# Mutational analysis of a minibinder against an SRPBCC domain-containing protein

## The starting design

The starting design was a 68-residue minibinder modelled against an SRPBCC domain-containing protein from Cytophagales, possibly a single domain of it.

Target: MEKDNYLYKEIWIKASVQQVFACFTEEEAMLTWHGKEVTLDPVPGGIYRVVFENGDVILGKFKEVLPNEKLVYTARYNDVDSVVTVNFVGENGGTKVSLKQEFKPDQDISTFQYGWDYFLGLLKKRWEQ

Starting binder: QSFEDLSNDEKGKYIAELLKQVMFVLYIGYPKDALEEAEEFYEETKDDLSPEQKKMLEDAMEYLASKV

Backbone model:
Amino acid sequence: MEKDNYLYKEIWIKASVQQVFACFTEEEAMLTWHGKEVTLDPVPGGIYRVVFENGDVILGKFKEVLPNEKLVYTARYNDVDSVVTVNFVGENGGTKVSLKQEFKPDQDISTFQYGWDYFLGLLKKRWEQ
Amino acid sequence: QSFEDLSNDEKGKYIAELLKQVMFVLYIGYPKDALEEAEEFYEETKDDLSPEQKKMLEDAMEYLASKV
């Protein structure tokens, strides 16, 4: 009921599910598209931390980690709490990534829309050249 | 739907939203990417912009260039 404030993104990436999943769970892979400093411990209760070039920080914890299938993590950014769910499905010689981020009711989510549009664009371009 | 097919009001709203995204990319610390995005949009659409819309984008690009 109170979970109807969310964003949803879906992209297709010309890479294997293993490669794309690693971009969300391995620090060196995430640094190619998302942040300048990254700390990831992809197990339930493990840290999720991303620092951007301006010094802003996303800090949270993994809740679910299903290898090559699904991630759920909490995220706090600029005092806004959210939960991110990412699903990975192999199809058409690549990977479909489906990302949902859920917020408290009445939270302005536009900056998160802008952020994901930019960063997921970088992720996709990694395999287009 | 192509940008050129939008009404002038719809073009204005599209540009405002683009600039908000571009300014966010600048804010999180990627000024070169922010400038490039604005420049690519301007180059693709400049023949379809009003004089006021051109000025908005040119002012934004000048500001972004100062941050690179």

The binder sat mainly through its first helix. Its E17, K20, Q21, F24 and V25 lay along a target helix bearing T111, Y114, G115 and Y118. Binder Y27 and I28 reached target E53, N54, D56 and F119, while Y30 in the following loop and D33 in the second helix both met target Y118.

All structures and binding effects described here were computed, not measured. Each step mutated the best binder so far, called the incumbent, and was compared with it.

## Step 1: F24Y/Y30N

F24Y/Y30N was predicted to bind far more weakly. Binder F24 had rested on target T111, Y114 and G115, and Y30 on target E53, Y118 and F119. No reliable pose emerged, so the added hydroxyl and the lost ring could not be judged separately.

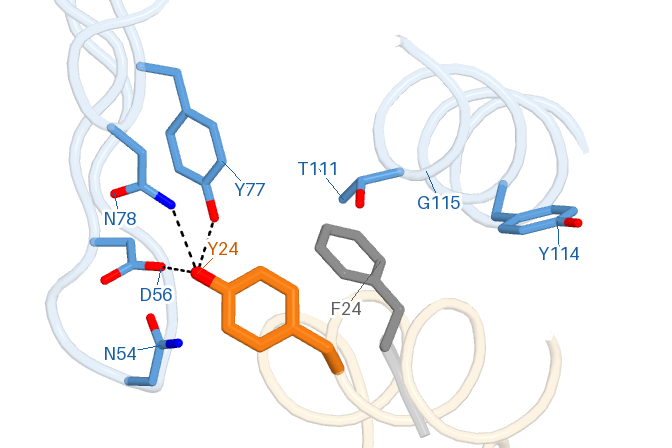
F24Y near target T111, Y114 and G115, with the old side chain gray, the new one orange and target residues blue. In every panel, a dashed line is a polar contact in that particular model; the text follows the consensus of the predictions, so the two can differ.

## Step 2: Y30S/D33M

With Y30S/D33M, the modelled interface deteriorated sharply. The pair removed the binder's loop ring and the carboxylate that had hydrogen-bonded to target Y118, and the complex could not be placed with confidence.

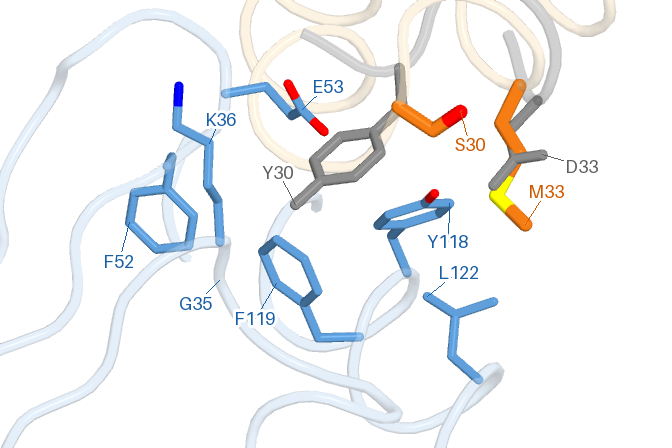
Y30S/D33M with target F52, E53, Y118 and F119.

## Step 3: Y30S

Y30S alone also came out far behind in the prediction. Serine only grazed target E53 and no longer packed against target Y118 or F119. Losing the tyrosine was thus enough for a large penalty, probably because a small polar residue could not cover this aromatic patch.

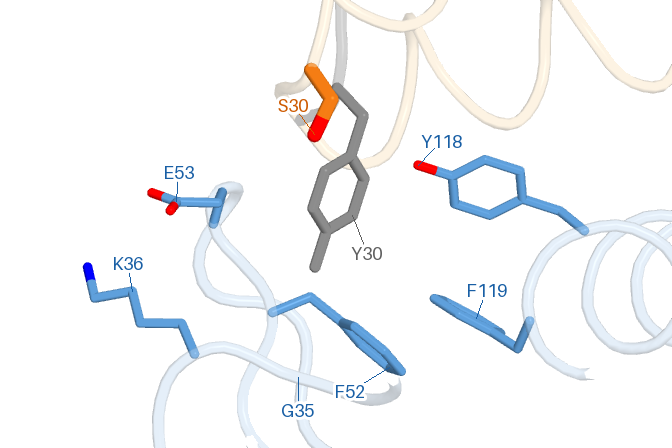
Y30S beside target E53, Y118 and F119.

## Step 4: F24L/Y30Q

F24L/Y30Q was predicted to bind much more weakly. Both binder rings gave way to nonaromatic side chains, and no dependable pose remained. Given step 3, the loss of Y30 may have sufficed, leaving leucine's effect unresolved.

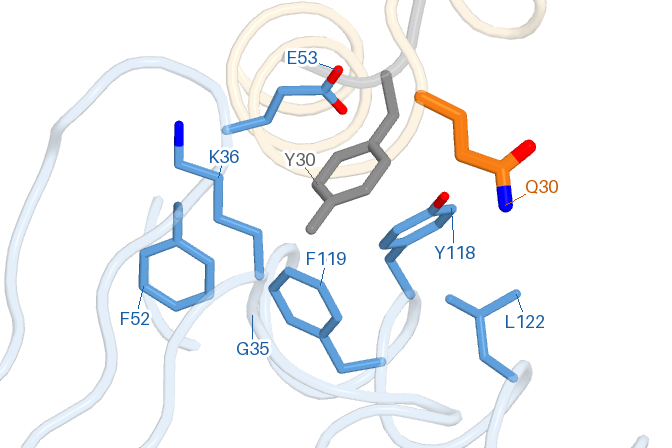
Y30Q near target F52, E53, Y118 and F119.

## Step 5: I28L

The modelled interface improved with I28L, which became the incumbent. At the end of the binder's first helix, leucine kept isoleucine's backbone hydrogen bonds with target E53 and N54 and its packing on target F119, and also reached target F52. Branching farther from the backbone probably fitted these rings better.

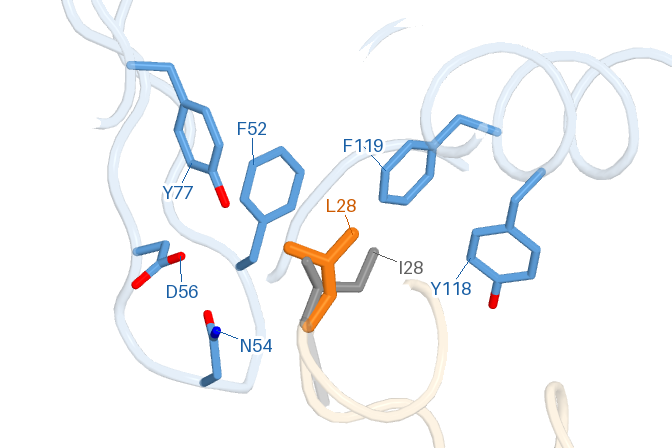
I28L with target F52, N54 and F119.

## Step 6: L28R/G29N

L28R/G29N fell far behind in the prediction and yielded no trustworthy pose. Arginine brought a charge where leucine had met target F52 and F119, while asparagine replaced a loop glycine that had skimmed target E53 and N54. Either could have disrupted the fit.

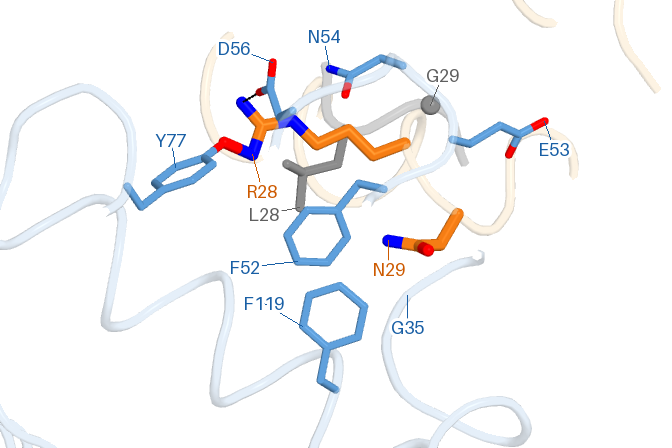
L28R/G29N near target F52, E53, N54 and F119.

## Step 7: G29A

G29A was predicted to bind far more weakly, again without a reliable pose. Glycine's faint contact with target E53 and N54 did not explain so large an effect. The binder's turn may have needed a backbone conformation favoring glycine, or lacked room for a methyl group.

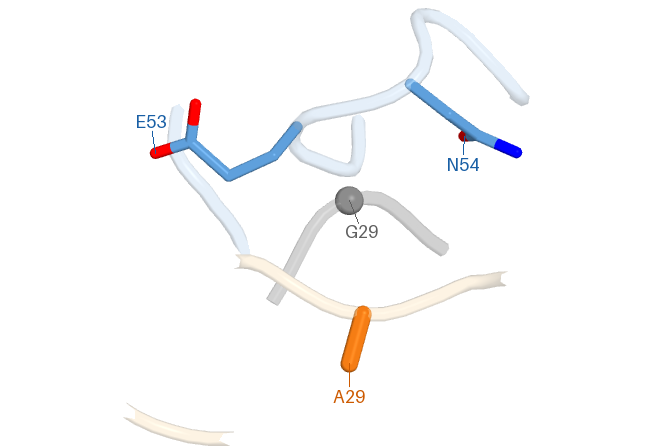
G29A, laid onto the earlier design's pose, beside target E53 and N54.

## Step 8: E17Y/D33A

E17Y/D33A came out about level in the prediction and was not kept. Binder E17 had hydrogen-bonded to target Y114; tyrosine instead packed on that ring and hydrogen-bonded to target D117. Alanine gave up the hydrogen bond and most of the contact with target Y118.

Binder Q21 gained packing on target Y118, while binder Y30 left target Y118 and F119 for F52 and a hydrogen bond to the E53 backbone. Gains and losses may have cancelled.

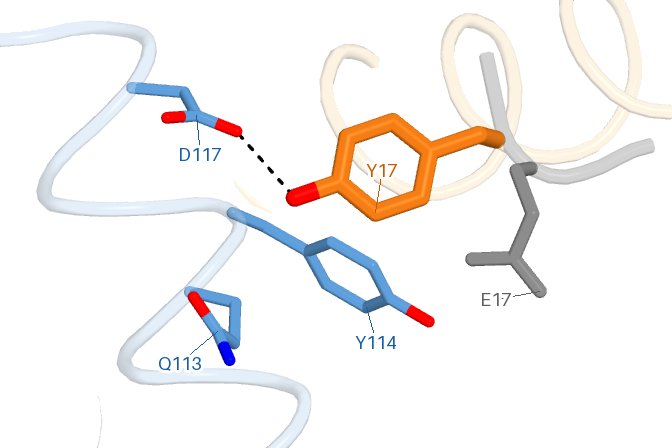
E17Y with target Q113, Y114 and D117.

## Step 9: Q21M

Q21M left predicted binding essentially unchanged and was set aside. Glutamine had packed on target Y114, whereas the flexible, nonpolar methionine also covered target D117 and Y118. Binder E37 gained packing on target Y118 and a salt bridge with target K125. However, binder D33 lost its hydrogen bond, and binder Y30 exchanged target Y118 and F119 for F52, perhaps offsetting the gains.

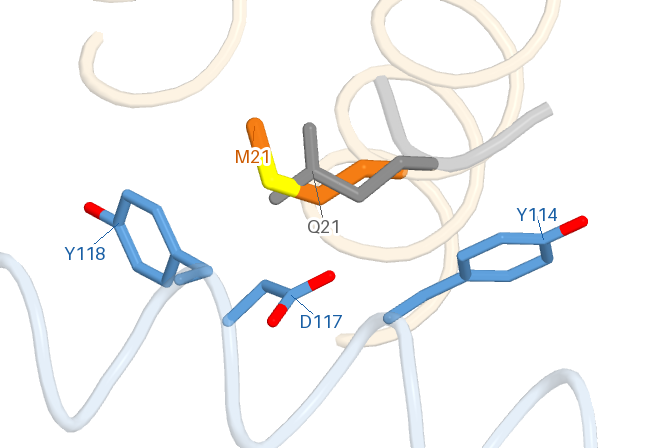
Q21M with target Y114, D117 and Y118.

## Step 10: K32E

The modelled interface was indifferent to K32E, and the incumbent stayed. Neither side chain at this position in the binder's second helix touched the target steadily, which probably explains why reversing the charge mattered little.

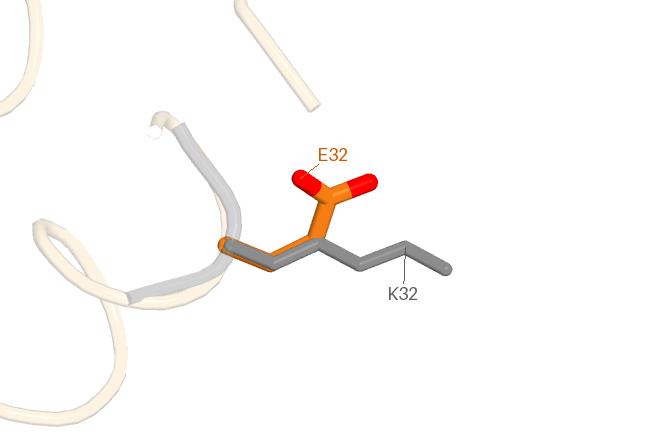
K32E, with no target residue close enough to be drawn.

## Step 11: E17D/F24W

E17D/F24W made the modelled interface deteriorate greatly. The shorter aspartate lost the hydrogen bond to target Y114. Tryptophan reached target Y77 and hydrogen-bonded to the target T111 backbone, but lacked phenylalanine's packing on target G115, and binder Y27 stopped packing on target D56. The larger ring may have unseated the helix, although neither mutation was isolated.

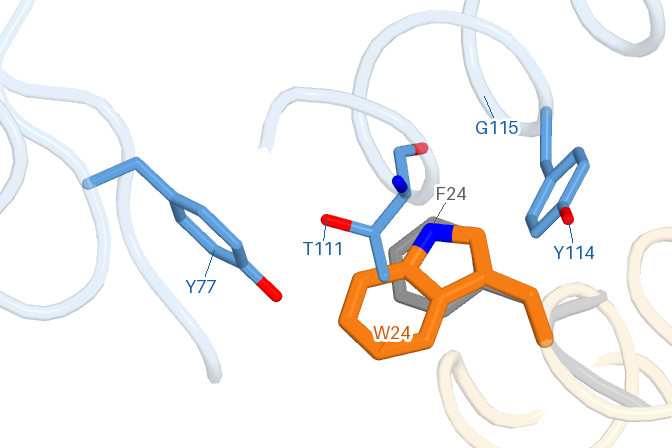
F24W with target Y77, T111, Y114 and G115.

## Step 12: L28S

L28S was predicted to bind much more weakly, and its placement was uncertain. Serine could in principle form leucine's backbone hydrogen bonds, so the likelier deficit was nonpolar bulk against target F52 and F119.

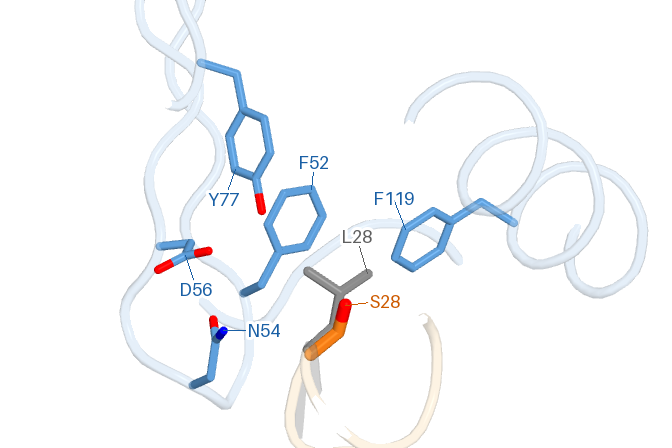
L28S, laid onto the earlier design's pose, near target F52, N54 and F119.

## Step 13: E17Y/Q21M

E17Y/Q21M came out ahead in the prediction and became the incumbent, retaining I28L. Where the old residues had contacted only target Y114, tyrosine packed on target Y114 and D117 and hydrogen-bonded to D117 and the target Q113 backbone. Methionine spanned target Y114, D117 and Y118. The contacts of binder Y30, D33 and E37 changed as in step 9.

Q21M alone had been neutral, as had E17Y with D33A. These neighbors on one helical face may have reinforced each other, but E17Y was never tried alone.

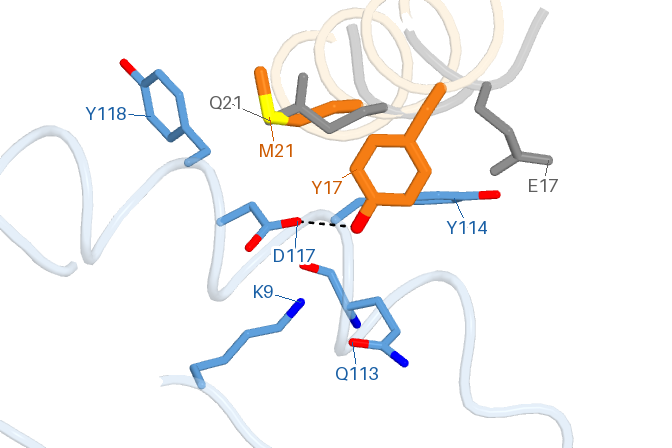
E17Y/Q21M with target Q113, Y114, D117 and Y118.

## Step 14: K20W/E37W

Predicted binding weakened greatly with K20W/E37W. Binder W20 packed on target Y114 as lysine had, but W37 lost glutamate's packing on target Y118 and its salt bridge with target K125. Binder D33 regained its hydrogen bond to target Y118, while binder Y17 lost its bond to the target Q113 backbone. The added bulk reached no new partners, and the penalty could not be assigned to either mutation.

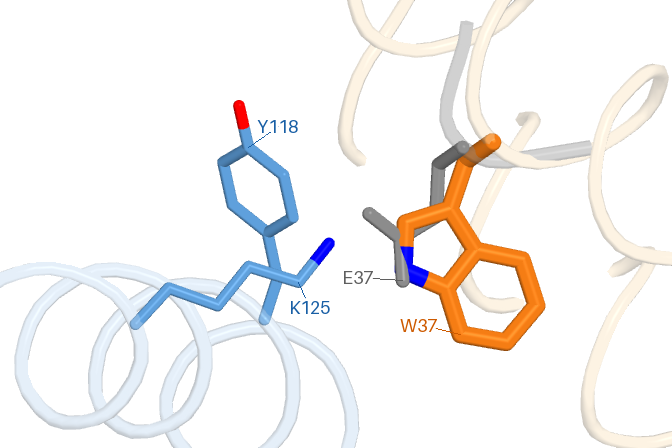
E37W near target Y118 and K125.

## Step 15: Y17Q/Y27N

Y17Q/Y27N came out far behind in the prediction. Glutamine merely brushed target Y114, forfeiting the tyrosine's packing and hydrogen bonds. Asparagine kept the backbone hydrogen bond to target N54 but lost both packing and hydrogen bonding with target D56. The amides apparently lacked tyrosine's reach and surface, though their separate costs were unknown.

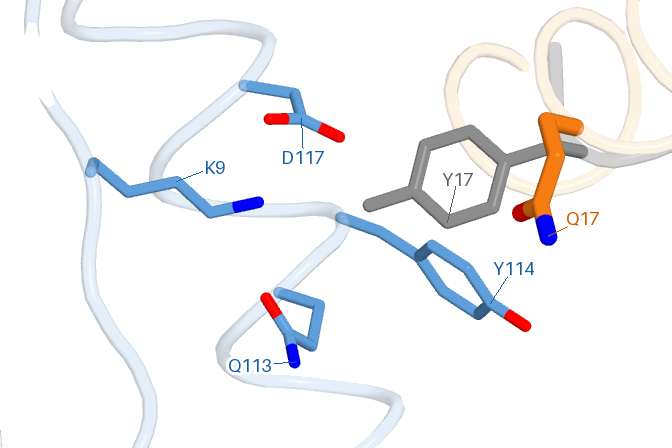
Y17Q with target Q113, Y114 and D117.

## Step 16: F24T/L28T

The modelled interface deteriorated severely with F24T/L28T, leaving no convincing pose. Threonine is small, polar and less suited to helices, and probably replaced neither the ring over target G115 nor the leucine against target F52 and F119. Their individual effects were not separated.

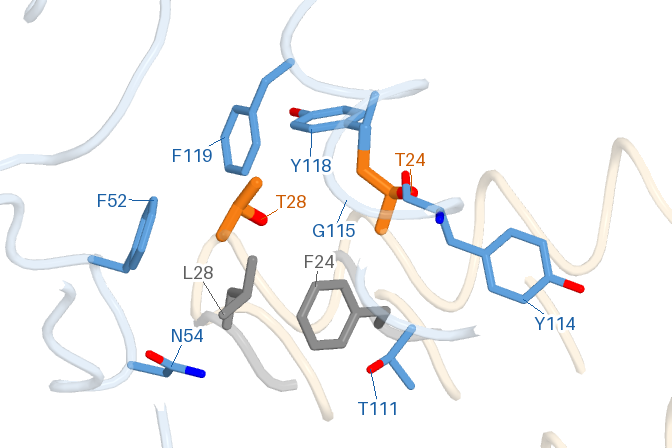
F24T/L28T near target F52, Y114, G115 and F119.

## Step 17: E40K

E40K made no appreciable difference to predicted binding and was not adopted. In the binder's second helix, it replaced a salt bridge to target K125 with a nearby like charge. The contacts did not explain this tolerance, though solvent may have screened the charges.

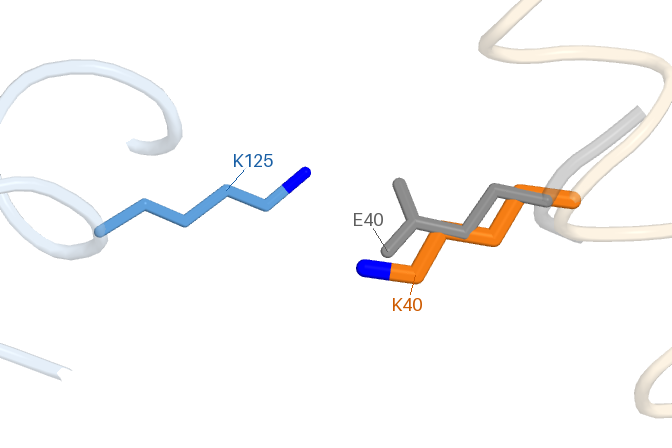
E40K beside target K125.

## The final design

The best design, from step 13, carried E17Y/Q21M/I28L. It was predicted to bind far more tightly than the starting design, with a confidently modelled interface.

Final binder: QSFEDLSNDEKGKYIAYLLKMVMFVLYLGYPKDALEEAEEFYEETKDDLSPEQKKMLEDAMEYLASKV

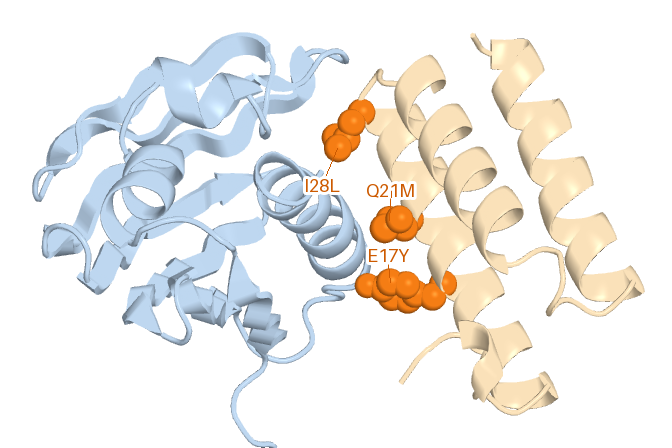
The final complex, with the target pale blue, the binder pale orange and side chains differing from the start as orange spheres.

## What the predictions favor

The predictions favored a binder helix covering target Y114, G115 and Y118, with tyrosine at binder position 17 for packing and hydrogen bonding, together with nonpolar methionine at 21. Binder K20, F24 and V25 completed this face. Phenylalanine remained the preferred residue at 24, although its replacements were tested only in pairs.

The clearest preferences lay at the helix end: leucine at binder position 28 against target F52 and F119, glycine at 29, and tyrosine at 30 against target F52 and E53. Binder Y27 added contacts with target N54 and D56.

The predictions argued against small polar residues at binder positions 28 and 30, and against even alanine at 29. Tryptophans at 20, 24 and 37 appeared only in pairs with much weaker predicted binding. Charge reversal was tolerated at 32 and 40, suggesting that shape and packing at the helix end mattered more than charge at those positions.